# Editing a nanobody against metallo-beta-lactamase type 2

The target is a bacterial metallo-beta-lactamase type 2, an enzyme that breaks down beta-lactam antibiotics.

Target sequence: MELPNIMHPVAKLSTALAAALMLSGCMPGEIRPTIGQQMETGDQRFGDLVFRQLAPNVWQHTSYLDMPGFGAVASNGLIVRDGGRVLVVDTAWTDDQTAQILNWIKQEINLPVALAVVTHAHQDKMGGMDALHAAGIATYANALSNQLAPQEGMVAAQHSLTFAANGWVEPATAPNFGPLKVFYPGPGHTSDNITVGIDGTDIAFGGCLIKDSKAKSLGNLGDADTEHYAASARAFGAAFPKASMIVMSHSAPDSRAAITHTARMADKLR

Starting nanobody sequence: EVQLVESGGGLVQAGGSLRLSCVASGIAFRRVFMAWYRQPPGNERDWVATIPRGGTAFADSVKGRFTVSRDNAKNTLYLQMNSLEPEDTATYYCWDMLRKIWGQGTLVTVSS

A model of the two together, with the target as the first chain:
């Protein structure tokens, strides 16, 4: 731990930062620091993206879509080193941003990407599929996600995952996934949303299903299953009972309180 | 290649209405992220409306007067402009925020 810097409220130099005008061209409403996670000390800016190391072999990738009137919306996924190979969870918002993830992997890890798994058929999770395919990377999604992909404007993954009645992925559909433990918790944020635990770590990825422990809403519910959302959030928590770091699409990693808080908010949707 | 073509502009008296269309080709339109902008004569482009999944946002100057809709079967985004004012005079553009592609624009002139 570094010595507490006296200038930690150098955010108190907000007058100087505002006067710097470095981001004066920011979109209207850009002053909402809670629209997606903020950069922290130790984060790496790379091109248009931000990378954060969460564990010795696990990084979070963060990409941004500037939505006029809503601000910049962050979306997170994961990069996992498994011995001599790399596994990716979710694309960025776009093909260009996803290519930047691959460039970062080449620069910082320099190992081949063996596969990617994407967690549902929305732009922030599957928007970069062409970049993965152009790079020769095997791609996997819930069979339902692949079925929905055309109507959602997404390119389907090459391979479909299927799930047992208890929510765990059928092993034959997820060959050589190494530490990636894929679980379908039930419909919630969408009908097809899946989650991923990282075996050998304290990390579980809830994708867009899980919101942080201080979130004021469940976000976009346009495709949500409001009847089953709470049960699905709780099923995710039960599937990964040892995970103490919960990674999610639109907030910084959080404790298991993110799961409890999400489920309590979702209880109110019923 | 992705192309966006706006239409529906023209001359209208203050208080009148127009409906603009933006037809997209070369993309799967169903869940695209689009926005409307306008460029008044001699000025920079100003944001008008954003049509993301699940909601719509409008600039304060047009709230309550403008609405948006889409027809996915026709790959078309609409901007309904009501209670037009001379200050609404501009070339109107649709914008694909994912691919950063502008349409060619359609001119709206609101006479007093």
């Amino acid at each position: 731990m570094e010595l507490p810097n006296i200038m930690h409220p150098v955010a108190k130099l907000s007058t100087a930062l505002a006067a710097a005008l470095m981001l004066s061209g920011c979109m209207p409403g850009e002053i909402r620091p809670t629209i997606g996670q903020q950069m922290e000390t130790g984060d790496q800016r790379f091109g248009d993206l931000v990378f954060r190391q969460l564990a010795p072999n696990v990084w979070q990738h963060t990409s941004y879509l500037d939505m006029p009137g809503f601000g910049a919306v962050a979306s997170n996924g994961l990069i996992v080193r498994d011995g001599g190979r790399v596994l990716v969870v979710d694309t960025a918002w776009t093909d260009d941003q996803t290519a930047q993830i691959l460039n970062w992997i080449k620069q910082e890890i320099n190992l081949p990407v063996a596969l990617a798994v994407v967690t549902h058929a929305h732009q922030d999770k599957m928007g970069g599929m062409d970049a993965l395919h152009a790079a020769g990377i095997a791609t996997y999604a819930n069979a339902l996600s692949n079925q929905l992909a055309p109507q959602e404007g997404m390119v389907a993954a090459q391979h479909s995952l299927t799930f047992a009645a208890n929510g765990w992925v059928e092993p034959a559909t997820a060959p050589n996934f190494g530490p990636l433990k894929v679980f379908y918790p039930g419909p919630g944020h969408t009908s097809d949303n899946i989650t991923v635990g990282i075996d050998g770590t304290d990390i579980a990825f809830g994708g867009c299903l899980i919101k942080d422990s201080k979130a004021k809403s469940l976000g976009n519910l346009g495709d949500a299953d409001t009847e089953h959302y709470a049960a699905s959030a709780r099923a995710f928590g039960a599937a990964f009972p040892k995970a103490s770091m919960i990674v999610m699409s639109h907030s910084a990693p959080d404790s298991r309180a993110a799961i409890t808080h999400t489920a309590r908010m979702a209880d109110k949707l019923r | 290649e992705v192309q966006l073509v706006e239409s529906g502009g023209g001359l209208v008296q203050a208080g009148g209405s127009l409906r603009l269309s933006c037809v997209a080709s070369g993309i799967a339109f169903r869940r695209v992220f689009m926005a409307w902008y306008r460029q008044p004569p001699g000025n920079e482009r100003d944001w008008v409306a954003t049509i993301p999944r699940g909601g719509t946002a409008f600039a304060d100057s047009v709230k309550g007067r403008f609405t948006v809709s889409r027809d996915n079967a026709k790959n078309t985004l609409y901007l309904q402009m009501n209670s037009l004012e001379p200050e609404d005079t501009a070339t109107y553009y649709c914008w694909d925020m994912l691919r950063k592609i502008w349409g060619q624009g359609t001119l709206v002139t609101v006479s007093s």

One side of the site is the target's largely hydrophobic L65–F70 stretch, together with W93, T94 and Q123. The other is more polar and includes H122, Q151, E152 and D223.

In the starting binder, F33, M97 and L98 gather around the target's L65, while Y37, W47, T50, P52 and A57 meet its P68–F70 segment. Binder residues R30, R31 and R53 face the polar side. Numbering is sequential along each chain and follows no antibody scheme.

All structures and binding outcomes here are computed estimates, and none has been measured. Each candidate is compared with the working design, the best one so far. Edits always refer to the binder.

## T50D/T56L/L98Q

Problem: What happens when CDR2 gains an aspartate and a leucine, while a CDR3 leucine becomes glutamine?

Solution: T50D/T56L/L98Q is expected to be a far weaker binder and is dropped. Beforehand, T50 hydrogen-bonds to the backbone of the target's P68 and rests on F70, L98 touches the target's L65, T94 and Q123, and T56 has no consistent partner. The candidate cannot be placed reliably, so its contacts are unknown. Charged or polar groups may fit poorly beside hydrophobic surface, but no single edit can be blamed.

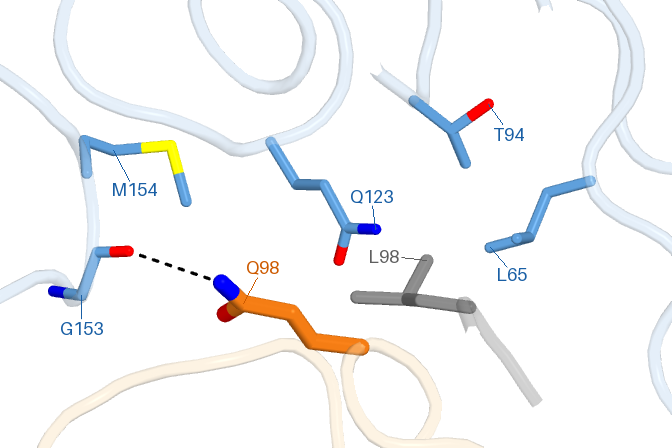
L98Q near target residues L65, T94 and Q123, with the old side chain in gray, the new one in orange and the target's residues in blue. Here and below, any dashes link polar atoms that lie close in one sampled model; a bond that most other predictions lack is treated as absent in the text.

## M97Q

Problem: Can glutamine stand in for the similarly sized methionine in CDR3?

Solution: M97Q is predicted to be deleterious, so methionine stays. M97 lies against the target's L65, M67 and P68, and the glutamine variant yields no trustworthy arrangement. A likely reason is that an amide gives up water on burial and finds few hydrogen-bond partners among these nonpolar side chains.

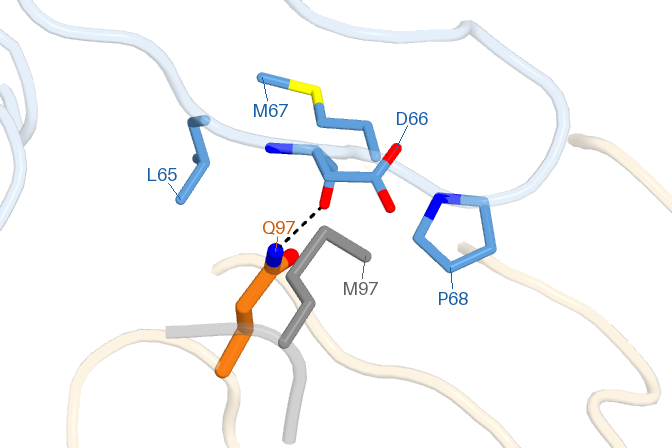
M97Q beside target residues L65, D66, M67 and P68.

## L98V

Problem: How does the binder respond to a shorter hydrophobic side chain at position 98 of CDR3?

Solution: L98V is predicted to be beneficial and enters the working design. Valine retains leucine's contacts with the target's L65 and Q123 but no longer reaches T94. The compact side chain may fit more comfortably, although the contacts alone do not explain the gain.

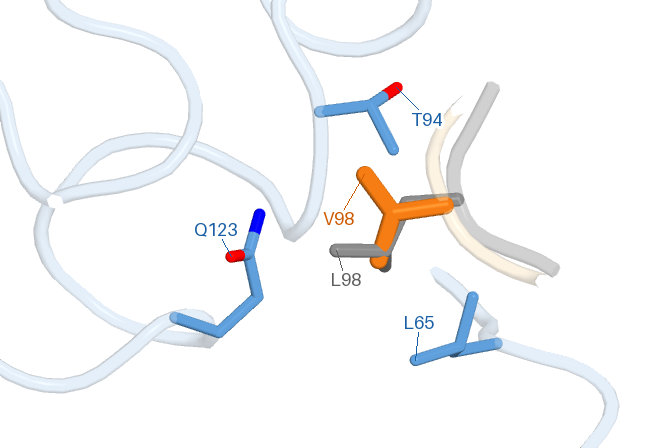
L98V with target residues L65, T94 and Q123.

## T50P/G54Y

Problem: What follows from putting both a proline and a tyrosine into CDR2?

Solution: A far weaker binder is expected from T50P/G54Y, and neither edit is kept. Proline loses threonine's hydrogen bond to the target's P68 and its contact with F70. Y54 reaches the target's M67, where glycine only grazed N220. The binder's R30 also leaves Q151, and its A57 leaves G69. Proline cannot donate a hydrogen bond, which offers one explanation, though replacing a flexible glycine could also disturb the loop.

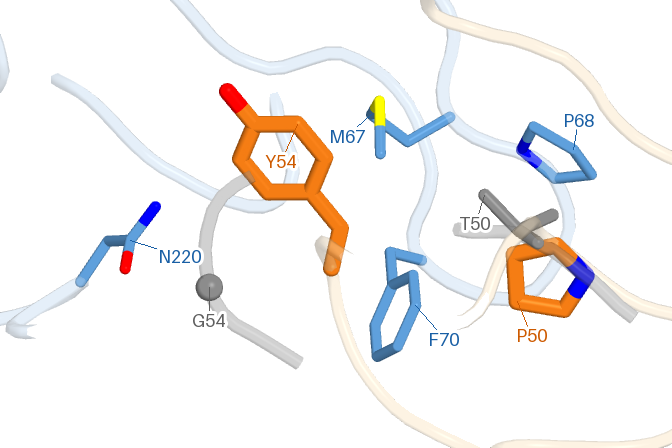
T50P/G54Y near target residues M67, P68, F70 and N220.

## R30E/T50Y/P52M

Problem: How does a charge reversal in CDR1 combine with two larger side chains in CDR2?

Solution: R30E/T50Y/P52M is predicted to be strongly deleterious and is set aside. In the working design, R30 touches the target's Q151, T50 bonds to P68, and both T50 and P52 lean on F70. No dependable placement emerges for the candidate. Glutamate might be repelled by the acidic side of the site, and the larger residues might crowd F70, but these effects cannot be separated.

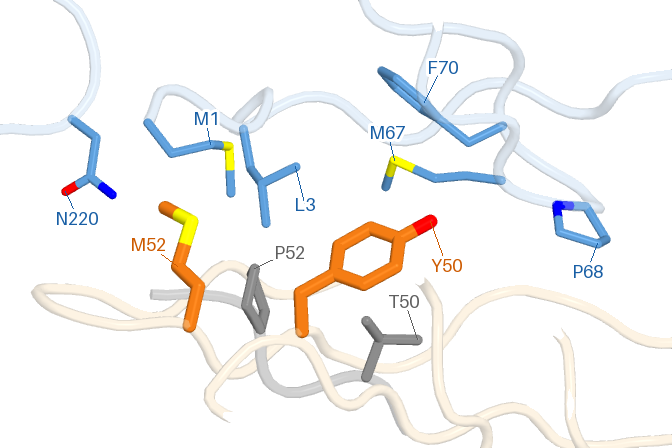
T50Y/P52M near target residues M67, P68 and F70.

## F33P

Problem: What does exchanging an aromatic ring for proline do at position 33 of CDR1?

Solution: F33P is predicted to be roughly neutral, and phenylalanine remains. F33 fits among the target's L65, M67, W93 and Q123, whereas proline merely brushes L65 and M67. The binder's R31 also loses its packing and salt bridge with E152, and its Y37 loses P68. The contacts do not explain why these losses cost so little.

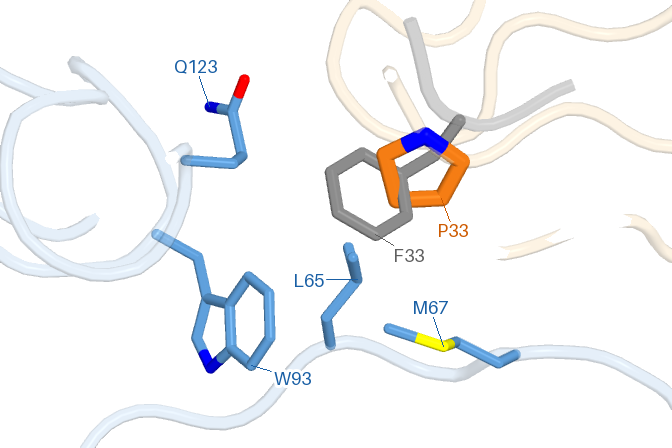
F33P with target residues L65, M67, W93 and Q123.

## A28I/F29L/R53F

Problem: What is the effect of two aliphatic replacements in CDR1 and an arginine-to-phenylalanine edit in CDR2?

Solution: A28I/F29L/R53F is expected to bind about as well as the working design and is not adopted. I28 settles against the target's Q151, where alanine only skimmed P150. Position 29 has no lasting contact either way. F53 gives up arginine's hydrogen bond and packing with the target's H122 and its salt bridge with D223. Either those interactions add little here or the other edits compensate.

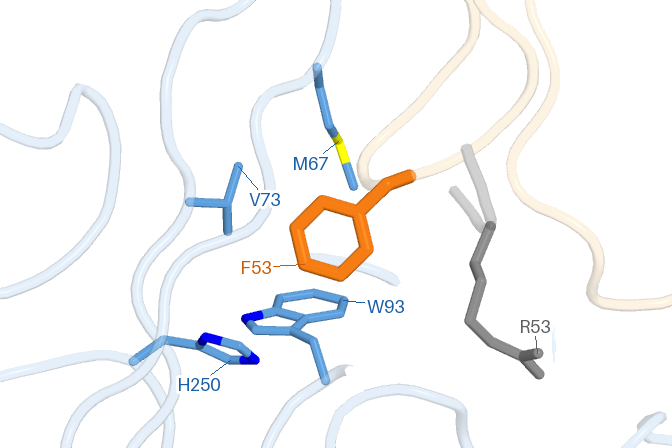
R53F with target residues M67, V73, W93 and H250, the old binder laid onto the new pose.

## R30L

Problem: What changes if leucine replaces arginine at position 30 of CDR1?

Solution: R30L is predicted to be neutral, so arginine stays. R30 rests on the target's Q151, while leucine finds no regular partner. This suggests that neither the contact nor the positive charge contributes much at this stage.

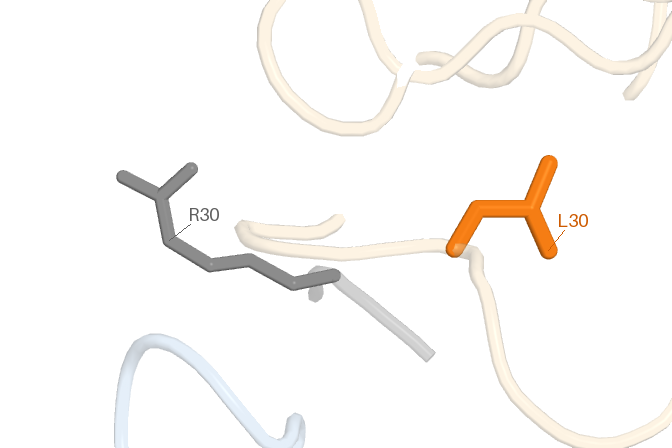
R30L, with the old binder laid onto the new pose and no target residue close enough to be drawn.

## T50Y

Problem: Tyrosine, like threonine, carries a hydroxyl, so how does it fare at position 50 as the only edit?

Solution: T50Y is expected to be a much weaker binder and is discarded. Tyrosine still touches the target's P68, but the backbone hydrogen bond and the F70 contact disappear. The binder shifts: its F33 leaves Q123, its A57 leaves G69, and its V98 trades L65 for T94. This spot appears to need a hydroxyl on a short side chain, which would also fit the poor predictions for the candidates carrying D50 or P50.

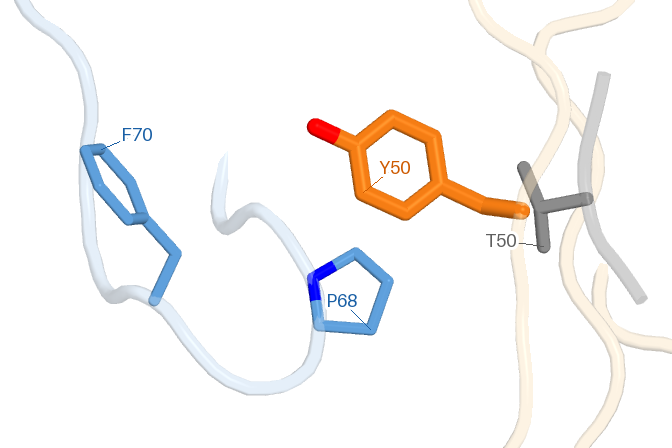
T50Y beside target residues P68 and F70.

## R30Y/R53S/V98T

Problem: What happens when hydroxyl-bearing residues replace two arginines and the CDR3 valine?

Solution: R30Y/R53S/V98T is predicted to be heavily deleterious, leaving the working design unchanged. The original residues meet the target at Q151 (R30), H122 and D223 (R53), and L65 and Q123 (V98). The candidate's position is too uncertain to show new contacts. Each arginine was replaced earlier without a clear penalty, so the cause might be their joint loss, these particular replacements, or a polar threonine beside L65.

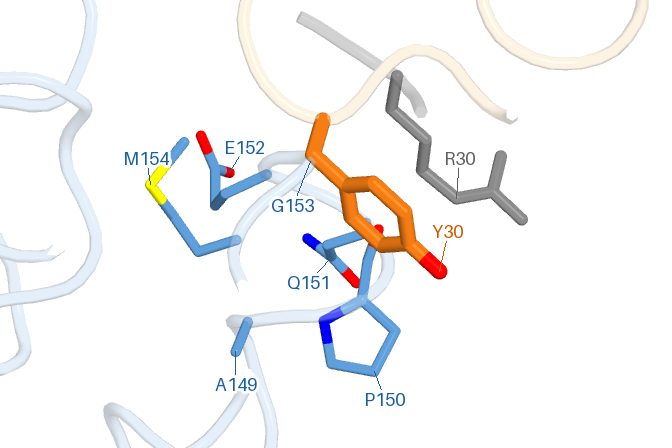
R30Y near target residues P150, Q151, E152 and G153, the variant laid onto the earlier design's pose.

## F33Y

Problem: What does adding a hydroxyl to the ring at position 33 do?

Solution: F33Y is expected to be a stronger binder and is carried forward alongside V98. Tyrosine keeps phenylalanine's target partners, L65, M67, W93 and Q123, while the binder shifts and its A57 loses G69. A ring with a polar tip may suit a hydrophobic patch bordered by glutamine. No new hydrogen bond from Y33 appears, however, so the reason remains uncertain.

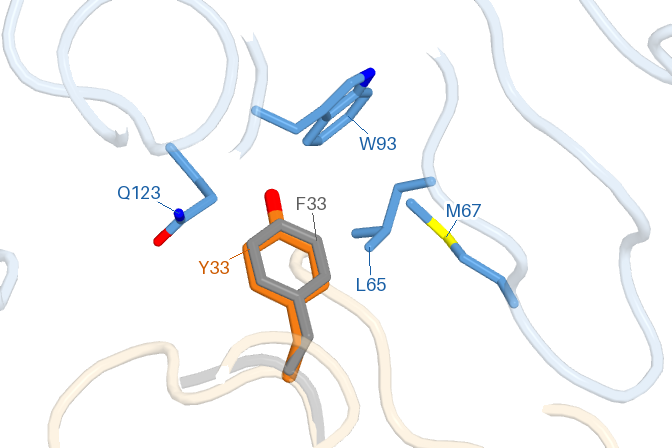
F33Y among target residues L65, M67, W93 and Q123.

## F29Y/R30K/V32Y

Problem: How does CDR1 perform with two more tyrosines and a lysine in place of an arginine?

Solution: F29Y/R30K/V32Y is predicted to be beneficial, and all three edits join the working design. Positions 29 and 32 previously had no persistent contacts, but Y29 now lies on the target's Q151 and G153, and Y32 grazes E152.

In the F33Y design, R30 touches Q151 and forms salt bridges with E152 and D223. K30 keeps the E152 bridge, loses the one to D223, and makes a backbone-to-backbone hydrogen bond with Q151. The binder moves, restoring its A57 contact with G69. Broader coverage of the target's Q151–G153 segment may explain the gain, which belongs to the edits as a group.

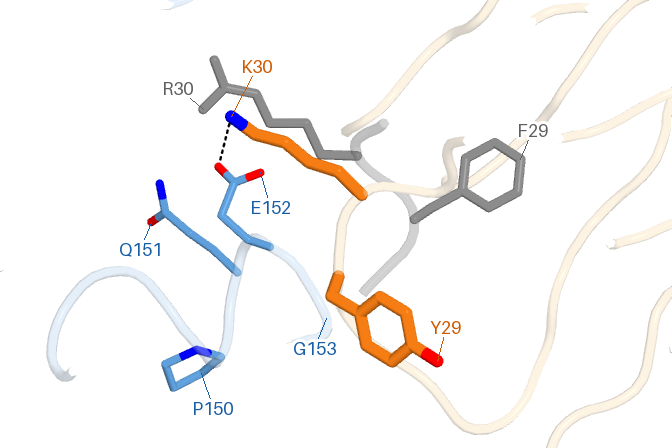
R30K/F29Y near target residues P150, Q151, E152 and G153, the old binder laid onto the new pose.

## Y33L/G54Y

Problem: What results from leucine at position 33 of CDR1 together with tyrosine at position 54 of CDR2?

Solution: Y33L/G54Y is expected to be a weaker binder and is not retained. Leucine holds the target's L65 and Q123 but loses M67 and W93. Y54 rests on the target's N220 and G222, where glycine only brushed M1, L3 and N220, and the binder shifts. Losing the ring may contribute, but F33P lost it with little effect, so G54Y could matter as much or more.

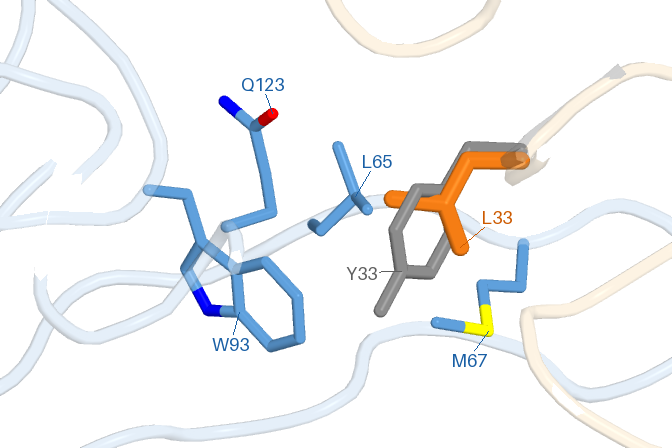
Y33L with target residues L65, M67, W93 and Q123.

## R31I/P52T

Problem: How do isoleucine at position 31 of CDR1 and threonine at position 52 of CDR2 affect the design?

Solution: R31I/P52T is predicted to be beneficial, and both edits are kept. By now R31 has no stable target contact, and isoleucine makes none either. T52 preserves proline's contact with the target's F70 and adds M67. As the binder repositions, its K30 reaches G153, and its Y32 packs against E152 and hydrogen-bonds to the backbone of Q151. Replacing the rigid proline may let the loops settle better, but an indirect effect of I31 is also possible.

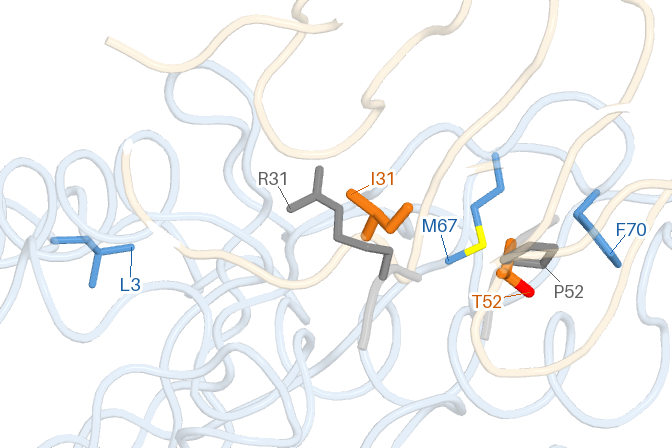
P52T/R31I near target residues L3, M67 and F70.

## The resulting design

The best design overall carries F29Y/R30K/R31I/V32Y/F33Y/P52T/L98V. It is expected to be a far stronger binder than the starting nanobody, and its interface is modelled with confidence.

Final nanobody sequence: EVQLVESGGGLVQAGGSLRLSCVASGIAYKIYYMAWYRQPPGNERDWVATITRGGTAFADSVKGRFTVSRDNAKNTLYLQMNSLEPEDTATYYCWDMVRKIWGQGTLVTVSS

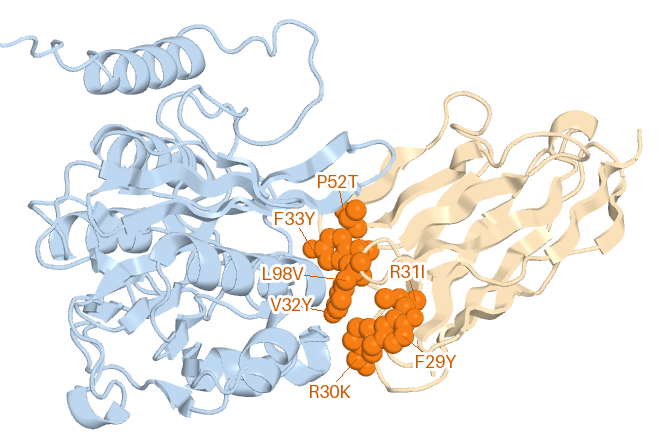
The whole final complex, with the target in pale blue, the binder in pale orange and the side chains that differ from the start as orange spheres.

## What this target wants from a binder

Around the target's L65, M67, W93 and Q123, the predictions favor tyrosine at binder position 33, hydrophobic methionine at 97 and compact valine at 98. Along the target's P68–F70 segment, they most clearly favor threonine at 50, whose short side chain can bond to the P68 backbone. The binder's Y37, W47 and A57, never varied, complete this surface together with T52.

On the polar side, the favored design uses K30 and Y32 to engage the target's Q151–G153 segment, although neither was tested alone. Its R53 touches H122 and pairs with E152 and D223, but one candidate lost that arginine at no clear cost.

The predictions argue against a bulky ring at binder position 50 and a polar amide at 97. With less certainty, because these appeared only in combinations, they also disfavor aspartate or proline at 50, tyrosine at 54 and polar side chains at 98.